# Fitting a minibinder around a tryptophan

A tryptophan on a strand of the target, a bacterial DUF2190 family protein, presents its broad ring to a helical, 94-residue minibinder. All structures and binding changes here are computed, and none has been confirmed by measurement.

Target sequence: MMASQFVVDNQGVGMYPTLSMKVDTSADRDFSQTDLDANLTAGVVSDSNEAGMGAAGDKLFGKVVAVSAETDANGIPLTCTVQAGGVARFKYNTAAAPDLNQMVEVDGAGKVRVASAVDAFAPGGHKMRGVVIARDTTNETVDVWLG

Starting binder: SEEREEYREKAKEAIERLRREGEIRSARDLFFFLMQLVQSAAGNEEKYEAIGEIPEDVLSEEQARALRAFRELQGEGAKNQELFRRIVEALENQ

Predicted starting complex, target first:
Amino acid sequence: MMASQFVVDNQGVGMYPTLSMKVDTSADRDFSQTDLDANLTAGVVSDSNEAGMGAAGDKLFGKVVAVSAETDANGIPLTCTVQAGGVARFKYNTAAAPDLNQMVEVDGAGKVRVASAVDAFAPGGHKMRGVVIARDTTNETVDVWLG
Amino acid sequence: SEEREEYREKAKEAIERLRREGEIRSARDLFFFLMQLVQSAAGNEEKYEAIGEIPEDVLSEEQARALRAFRELQGEGAKNQELFRRIVEALENQ
């Protein structure tokens, strides 16, 4: 059972659409309510249109703002709600802290980090997602324009 | 400088190609690509400055507005988060 309501990102800003998606239960780290409570919310989407934390360096898709109360046999939520556009607030990985005007990628553990190798001129390079428009060093968050 | 001119020409050619391919259509598309050019510059000041020097004559009027918004951000306003937020809101609502 997916989340039963439209969930407003309580840490994001701006206008955003949301999507209902299955949680990616393959070998990567899965989202839980505990992750969301800690604002570990940076998500990628698989080729099967499922949302997960991905691996460090994967392209950011959006912010997971809710997970279903219903879980599979292993306790993993069946579905999630993802903010895929507008501006969203993420915790950043302090080992690779992004700053204003920088593009980001996921760190694989629910945070974002500065994208390490952006080549705007490579095929598909113009499709990078996520640029930092604000940073809060006290709370270790960035506001990211998802495109 | 020569590095600055080369980056500007490379960026101009990329924009022309992406427009022909339908990959940059709106002001938002262009602005987002300009931010990707900033990241590609990797802190190189000459390359960063070149982005604002891209000629408007390769852009639609709508896209030219995005380039002008980028130029405002690029100056002393580059670290002005309120300006950046206003630009994002304007481009998201077009």
């Amino acid at each position: 059972m997916m989340a039963s309501q439209f969930v407003v990102d309580n840490q994001g800003v701006g206008m955003y659409p949301t999507l209902s998606m299955k949680v990616d239960t393959s070998a990567d780290r899965d989202f839980s309510q505990t992750d969301l409570d800690a604002n570990l919310t940076a998500g990628v989407v698989s080729d099967s249109n499922e949302a997960g934390m991905g691996a460090a360096g994967d392209k950011l898709f959006g912010k997971v703002v809710a997970v279903s109360a219903e879980t599979d046999a292993n306790g993993i939520p069946l579905t999630c709600t993802v903010q895929a556009g507008g501006v969203a607030r993420f915790k950043y990985n302090t080992a690779a802290a992004p700053d204003l005007n920088q593009m980001v990628e996921v760190d694989g553990a629910g945070k974002v980090r500065v994208a390490s190798a952006v080549d705007a001129f490579a095929p598909g390079g113009h499709k990078m997602r996520g640029v930092v428009i604000a940073r809060d060093t006290t709370n270790e968050t960035v506001d990211v324009w998802l495109g | 400088s020569e590095e600055r001119e080369e980056y500007r020409e490379k960026a101009k050619e990329a924009i022309e190609r992406l427009r022909r391919e339908g990959e940059i259509r709106s002001a938002r598309d262009l602005f987002f690509f300009l931010m990707q050019l900033v990241q590609s510059a990797a802190g190189n000041e000459e390359k960063y400055e070149a982005i604002g020097e891209i000629p408007e004559d390769v852009l639609s009027e709508e896209q030219a507005r995005a380039l002008r918004a980028f130029r405002e951000l690029q100056g002393e306003g580059a670290k002005n988060q309120e300006l950046f937020r206003r630009i994002v809101e304007a481009l998201e609502n077009q």

That tryptophan is the target's W145. Each variant makes substitutions in the template, the best binder so far.

## E92A

Q: Binder E92, in helix 5, packs against and hydrogen-bonds to target W145. How does E92A compare with the template?

A: It probably matches it. Alanine only grazes target G14 and W145, so the hydrogen bond seems dispensable.

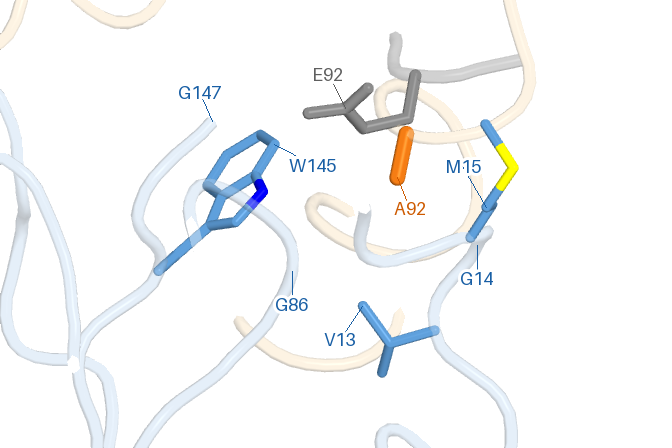
E92A near target G14 and W145, with the old side chain gray, the new one orange and target residues blue. In every panel, a dashed line is a polar contact in that particular model; the text follows the consensus of the predictions, so the two can differ.

## R20E/F84A

Q: Binder R20, in helix 1, has no lasting target contact, while F84, in helix 5, touches target N101 and I133. Does predicted binding survive R20E/F84A?

A: Yes, intact. E20 stays out of contact and A84 still meets target I133, suggesting that the ring is not essential.

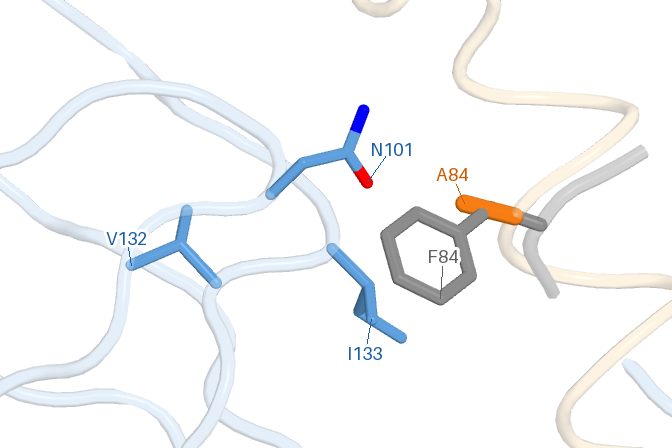
F84A beside target N101 and I133.

## Y7W

Q: Binder Y7, in helix 1, rests on target F121. In the model, does Y7W tighten or loosen the complex?

A: Neither. Tryptophan meets the same residue, and either ring apparently serves.

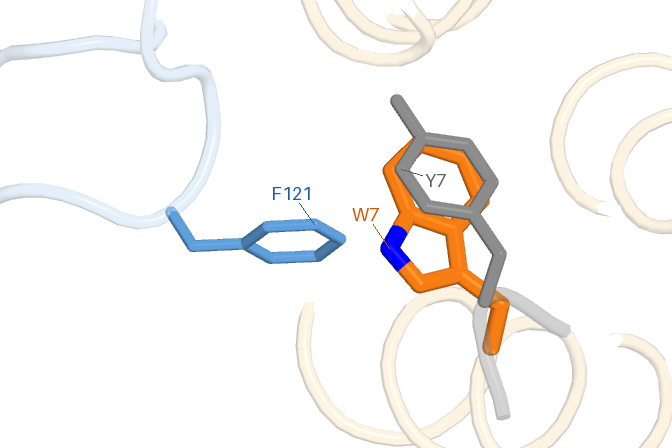
Y7W beside target F121.

## N80G/F84I

Q: Binder N80, in a loop, makes no persistent target contact, and F84 touches target N101 and I133. How does N80G/F84I fare?

A: It probably ties with the template. The binder shifts, with G80 brushing target N101 and I133, and I84 meeting I133 and W145. Neither substitution's own effect can be separated out.

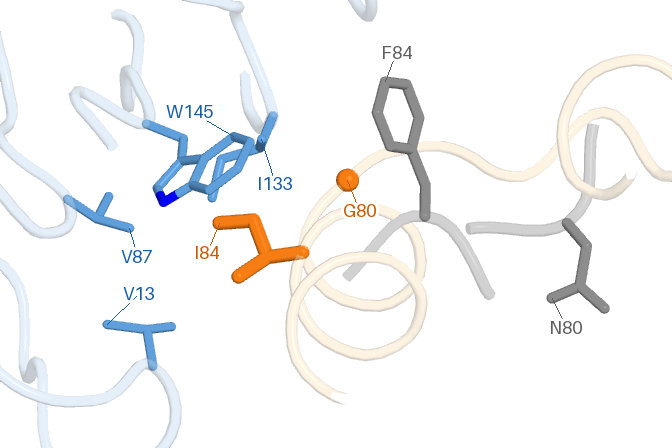
N80G/F84I near target I133 and W145, with the old binder overlaid on the new pose.

## N93M

Q: Binder N93, in helix 5, has no stable hold on the target. Does modelled binding withstand N93M?

A: Yes, unchanged. Methionine finds no steady partner either, which likely explains the tie.

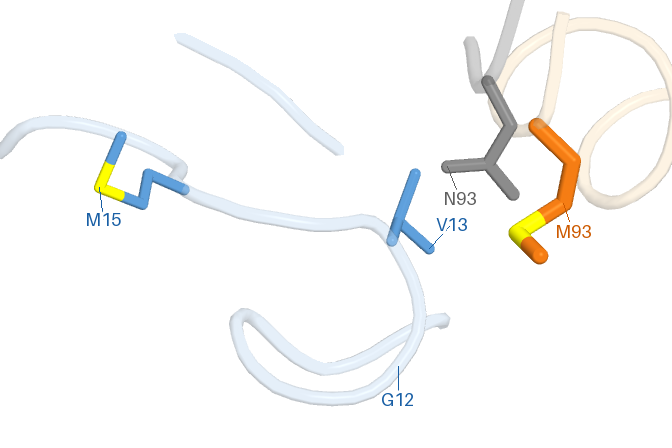
N93M with target G12, V13 and M15.

## F33Y/E92M

Q: Binder F33, in helix 2, lies against target A120 and H126, and E92 hydrogen-bonds to target W145. Does F33Y/E92M tighten or loosen the modelled complex?

A: It tightens it and becomes the template. Y33 keeps its packing and adds a hydrogen bond to the target's A120 backbone, while M92 packs against target V87 and W145. The new bond, the nonpolar packing or both could be responsible.

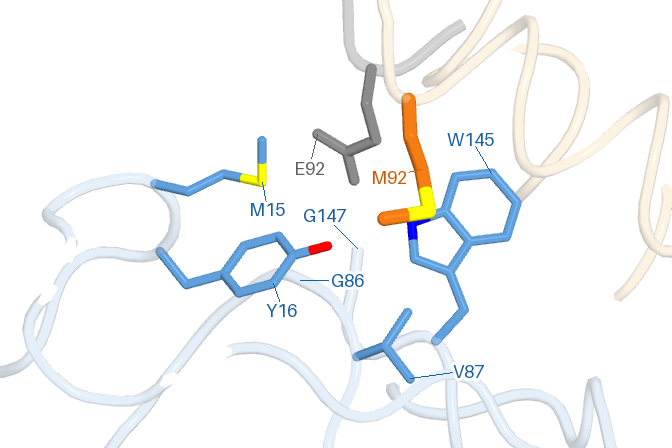
E92M beside target V87 and W145.

## R28K

Q: Binder R28, in helix 2, leans on target W145. How does R28K measure up?

A: It is probably level with the template. Lysine touches target W145 and G147, and plausibly serves as another long, positive side chain.

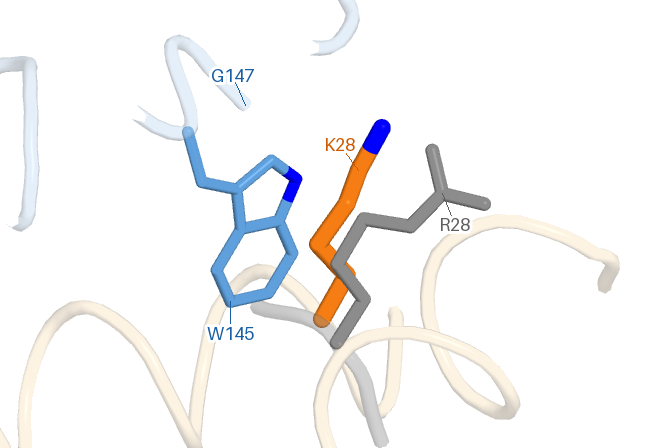
R28K beside target W145 and G147.

## R28F

Q: With binder R28 still against target W145, does predicted binding survive R28F?

A: No, it weakens. Phenylalanine reaches the same residues as lysine did, while binder V88 loses target I133. Charge or flexibility may matter here, since arginine and lysine offer both.

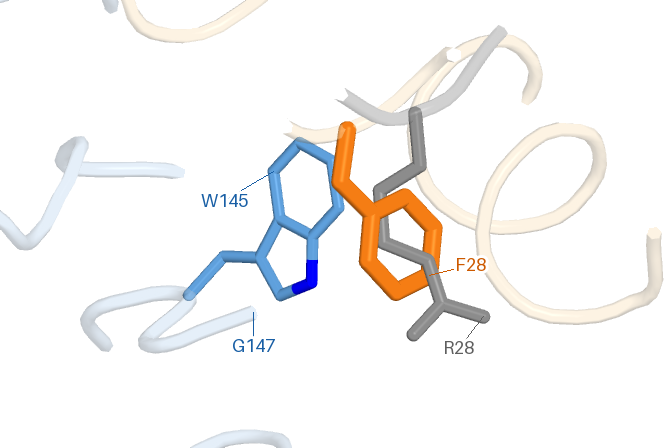
R28F beside target W145 and G147.

## F32W

Q: Binder F32, in helix 2, contacts target M103, R129, G130, V131 and W145. Does F32W tighten or loosen the computed complex?

A: It loosens it, even though tryptophan reaches target L146 and G147 and hydrogen-bonds to the M128 backbone. The larger ring may crowd this spot.

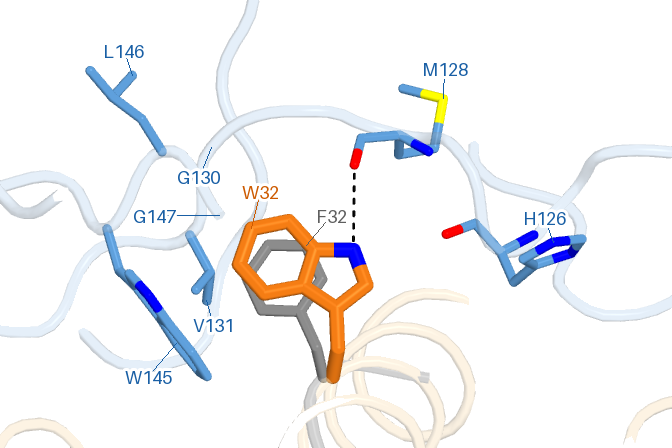
W32, from F32W, among target M128, G130, V131 and W145.

## F84I

Q: Binder F84 now touches target L100, N101, V131 and I133. How does F84I alone compare?

A: It probably outperforms the template, and is carried forward. Isoleucine keeps target N101 and I133, and binder M35 gains target N101 and M103. A compact branched side chain may let the helices settle better, though the earlier tie with N80G suggests that context matters.

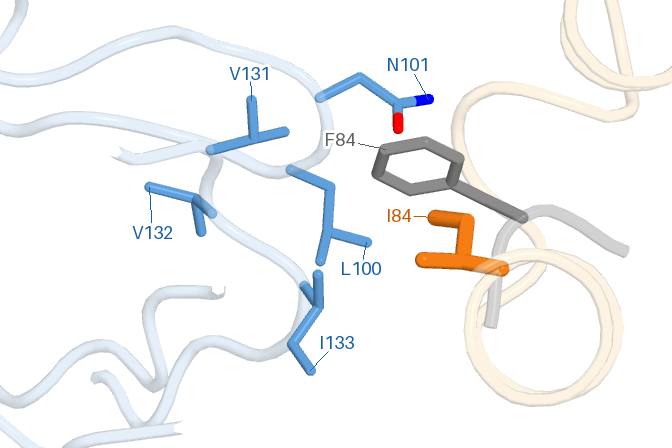
F84I near target L100, N101 and I133.

## K10F/L91F

Q: Binder K10, in helix 1, touches target F121, and L91, in helix 5, touches target W145. Does expected binding hold up under K10F/L91F?

A: No, it drops. Both rings keep the old partners, so the contacts neither explain the loss nor show which substitution causes it.

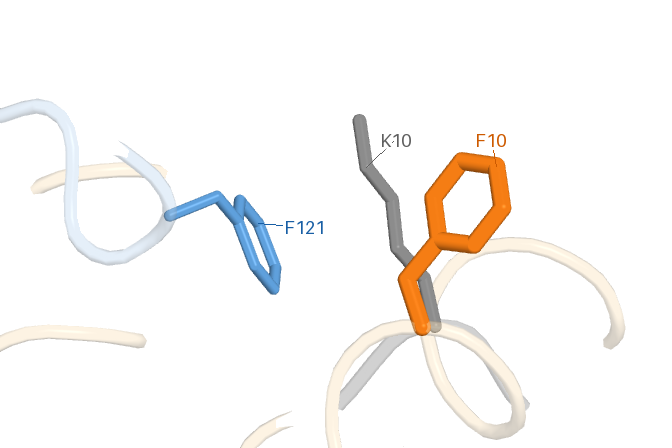
K10F beside target F121.

## L91G

Q: Binder L91 packs against target W145. In the model, does L91G tighten or loosen the complex?

A: It loosens it greatly. Glycine has no steady target contact, and binder R85 and M92 lose target F6 and Y16, respectively. Removing leucine probably uncovers part of the tryptophan and may also destabilize the helix.

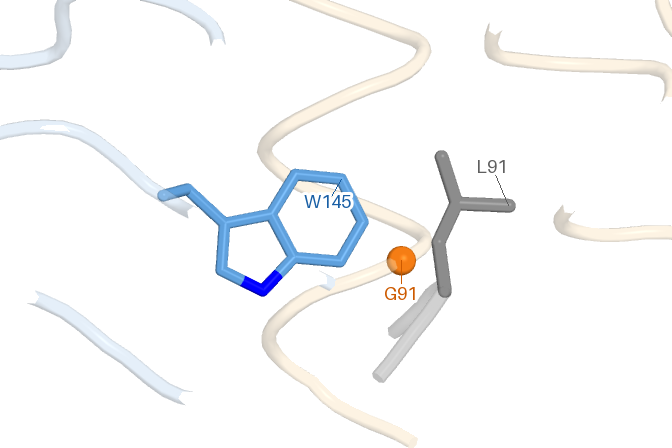
L91G beside target W145.

## Q81L

Q: Binder Q81, in a loop, touches target L100 and A134. How does Q81L stand against the template?

A: It probably underperforms. Leucine keeps both partners, leaving no clear local cause, although binder R85 and M92 again lose target F6 and Y16.

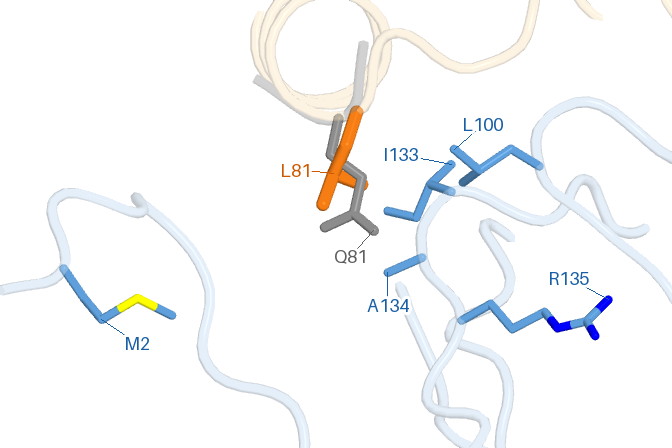
Q81L near target L100 and A134.

## F32M

Q: Binder F32 now lies against target G130, V131, W145 and G147. Does predicted binding survive F32M?

A: Yes, and it improves, giving a new template. Methionine keeps only target W145, but binder Q39 regains a hydrogen bond to the target's M103 backbone, and binder N93 forms one with target Q5. As with tryptophan, the result suggests that space is limited and a slimmer, flexible chain fits better.

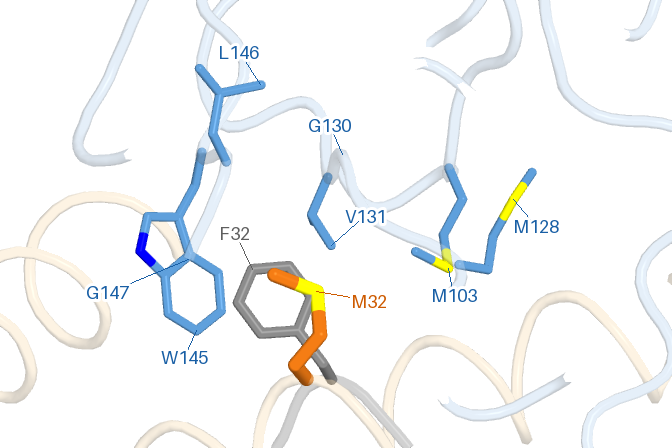
F32M near target G130, V131 and W145.

## K10I/Q81I

Q: Binder K10 touches target F121, and Q81 touches target L100. Does K10I/Q81I tighten or loosen the modelled complex?

A: Neither. The isoleucines keep the same partners, and the added hydrophobicity brings no apparent net gain.

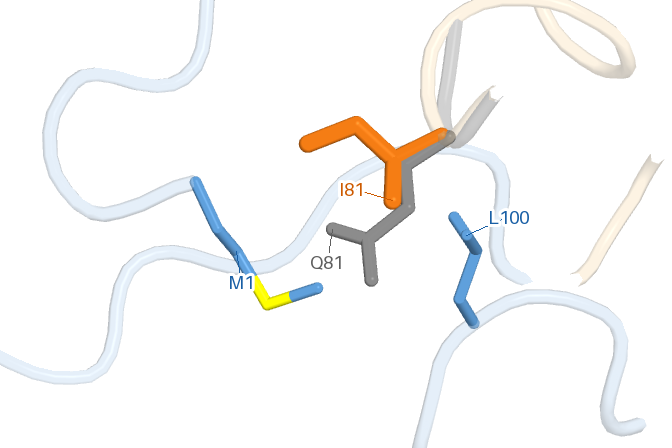
Q81I near target M1 and L100.

## F31Y

Q: Binder F31, in helix 2, sits against target W145. How does F31Y compare?

A: It probably falls short of the template. Tyrosine keeps that contact, but binder Q39 loses target Q102 and binder I84 loses target L100. The hydroxyl gains no hydrogen bond to the target and may be costly to bury.

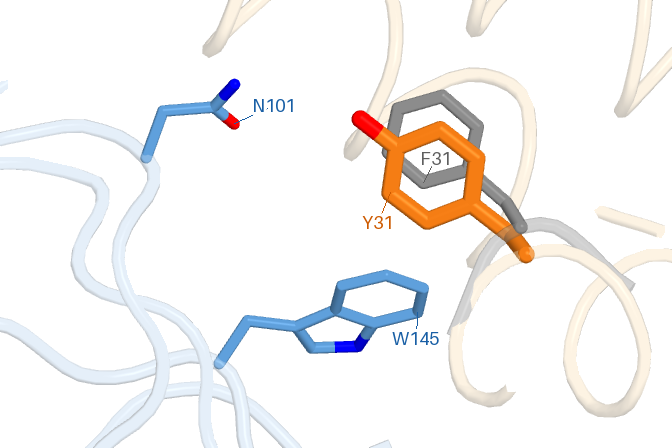
F31Y near target N101 and W145.

## Q39R

Q: Binder Q39, in helix 2, packs against target Q102, M103 and V118 and hydrogen-bonds to the M103 and A115 backbones. Does computed binding survive Q39R?

A: No, it weakens sharply. Arginine trades those bonds for one to the target's S116 backbone. Glutamine's amide both donates and accepts hydrogen bonds, whereas the longer arginine side chain only donates, which likely suits this site poorly.

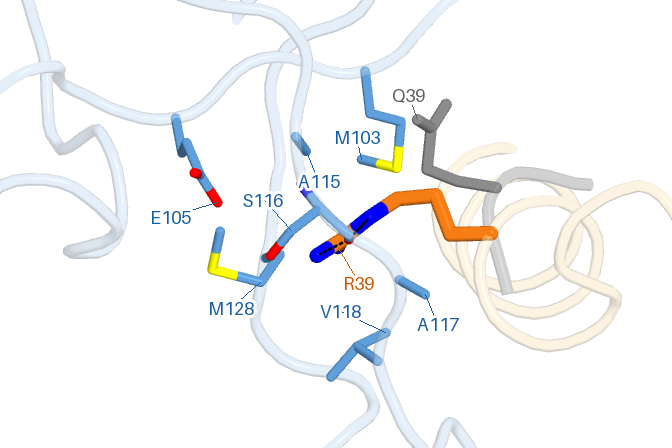
Q39R among target M103, A115, S116 and V118.

## The resulting design

The best design carries F32M/F33Y/F84I/E92M. It is predicted to bind far better than the starting binder, with a confidently modelled interface.

Final binder: SEEREEYREKAKEAIERLRREGEIRSARDLFMYLMQLVQSAAGNEEKYEAIGEIPEDVLSEEQARALRAFRELQGEGAKNQELIRRIVEALMNQ

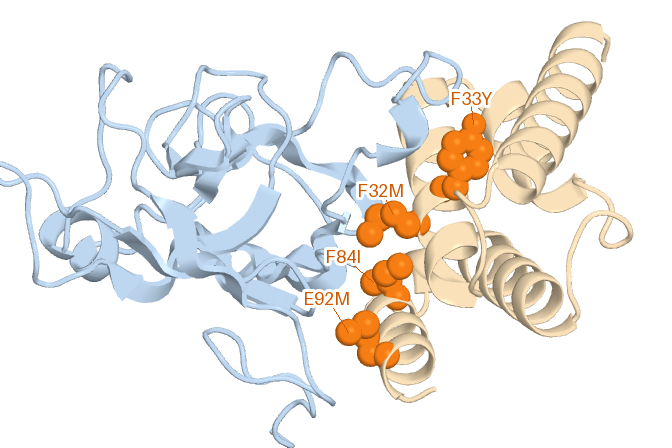
The final complex, with the target pale blue, the binder pale orange and the substituted side chains as orange spheres.

## What this target wants

The predictions favor nonpolar cover for target W145, supplied by binder F31, M32, V88, L91 and M92, with arginine or lysine at binder position 28. Compact I84 suits the neighboring patch at target L100 and I133.

Along the target's loops, they favor hydrogen bonds to backbone, above all from binder Q39. Binder Q36 and S40 make such bonds too but were never varied, and Y33 adds another, though its benefit cannot be separated from that of M92. Against target F121, binder position 7 accepts tyrosine or tryptophan.

The models argue against glycine at binder position 91 and arginine at 39 most strongly, and also against phenylalanine at 28, tyrosine at 31, tryptophan at 32, leucine at 81 and the K10F/L91F pair. Around the target's tryptophan, they reward a good fit over a bigger side chain.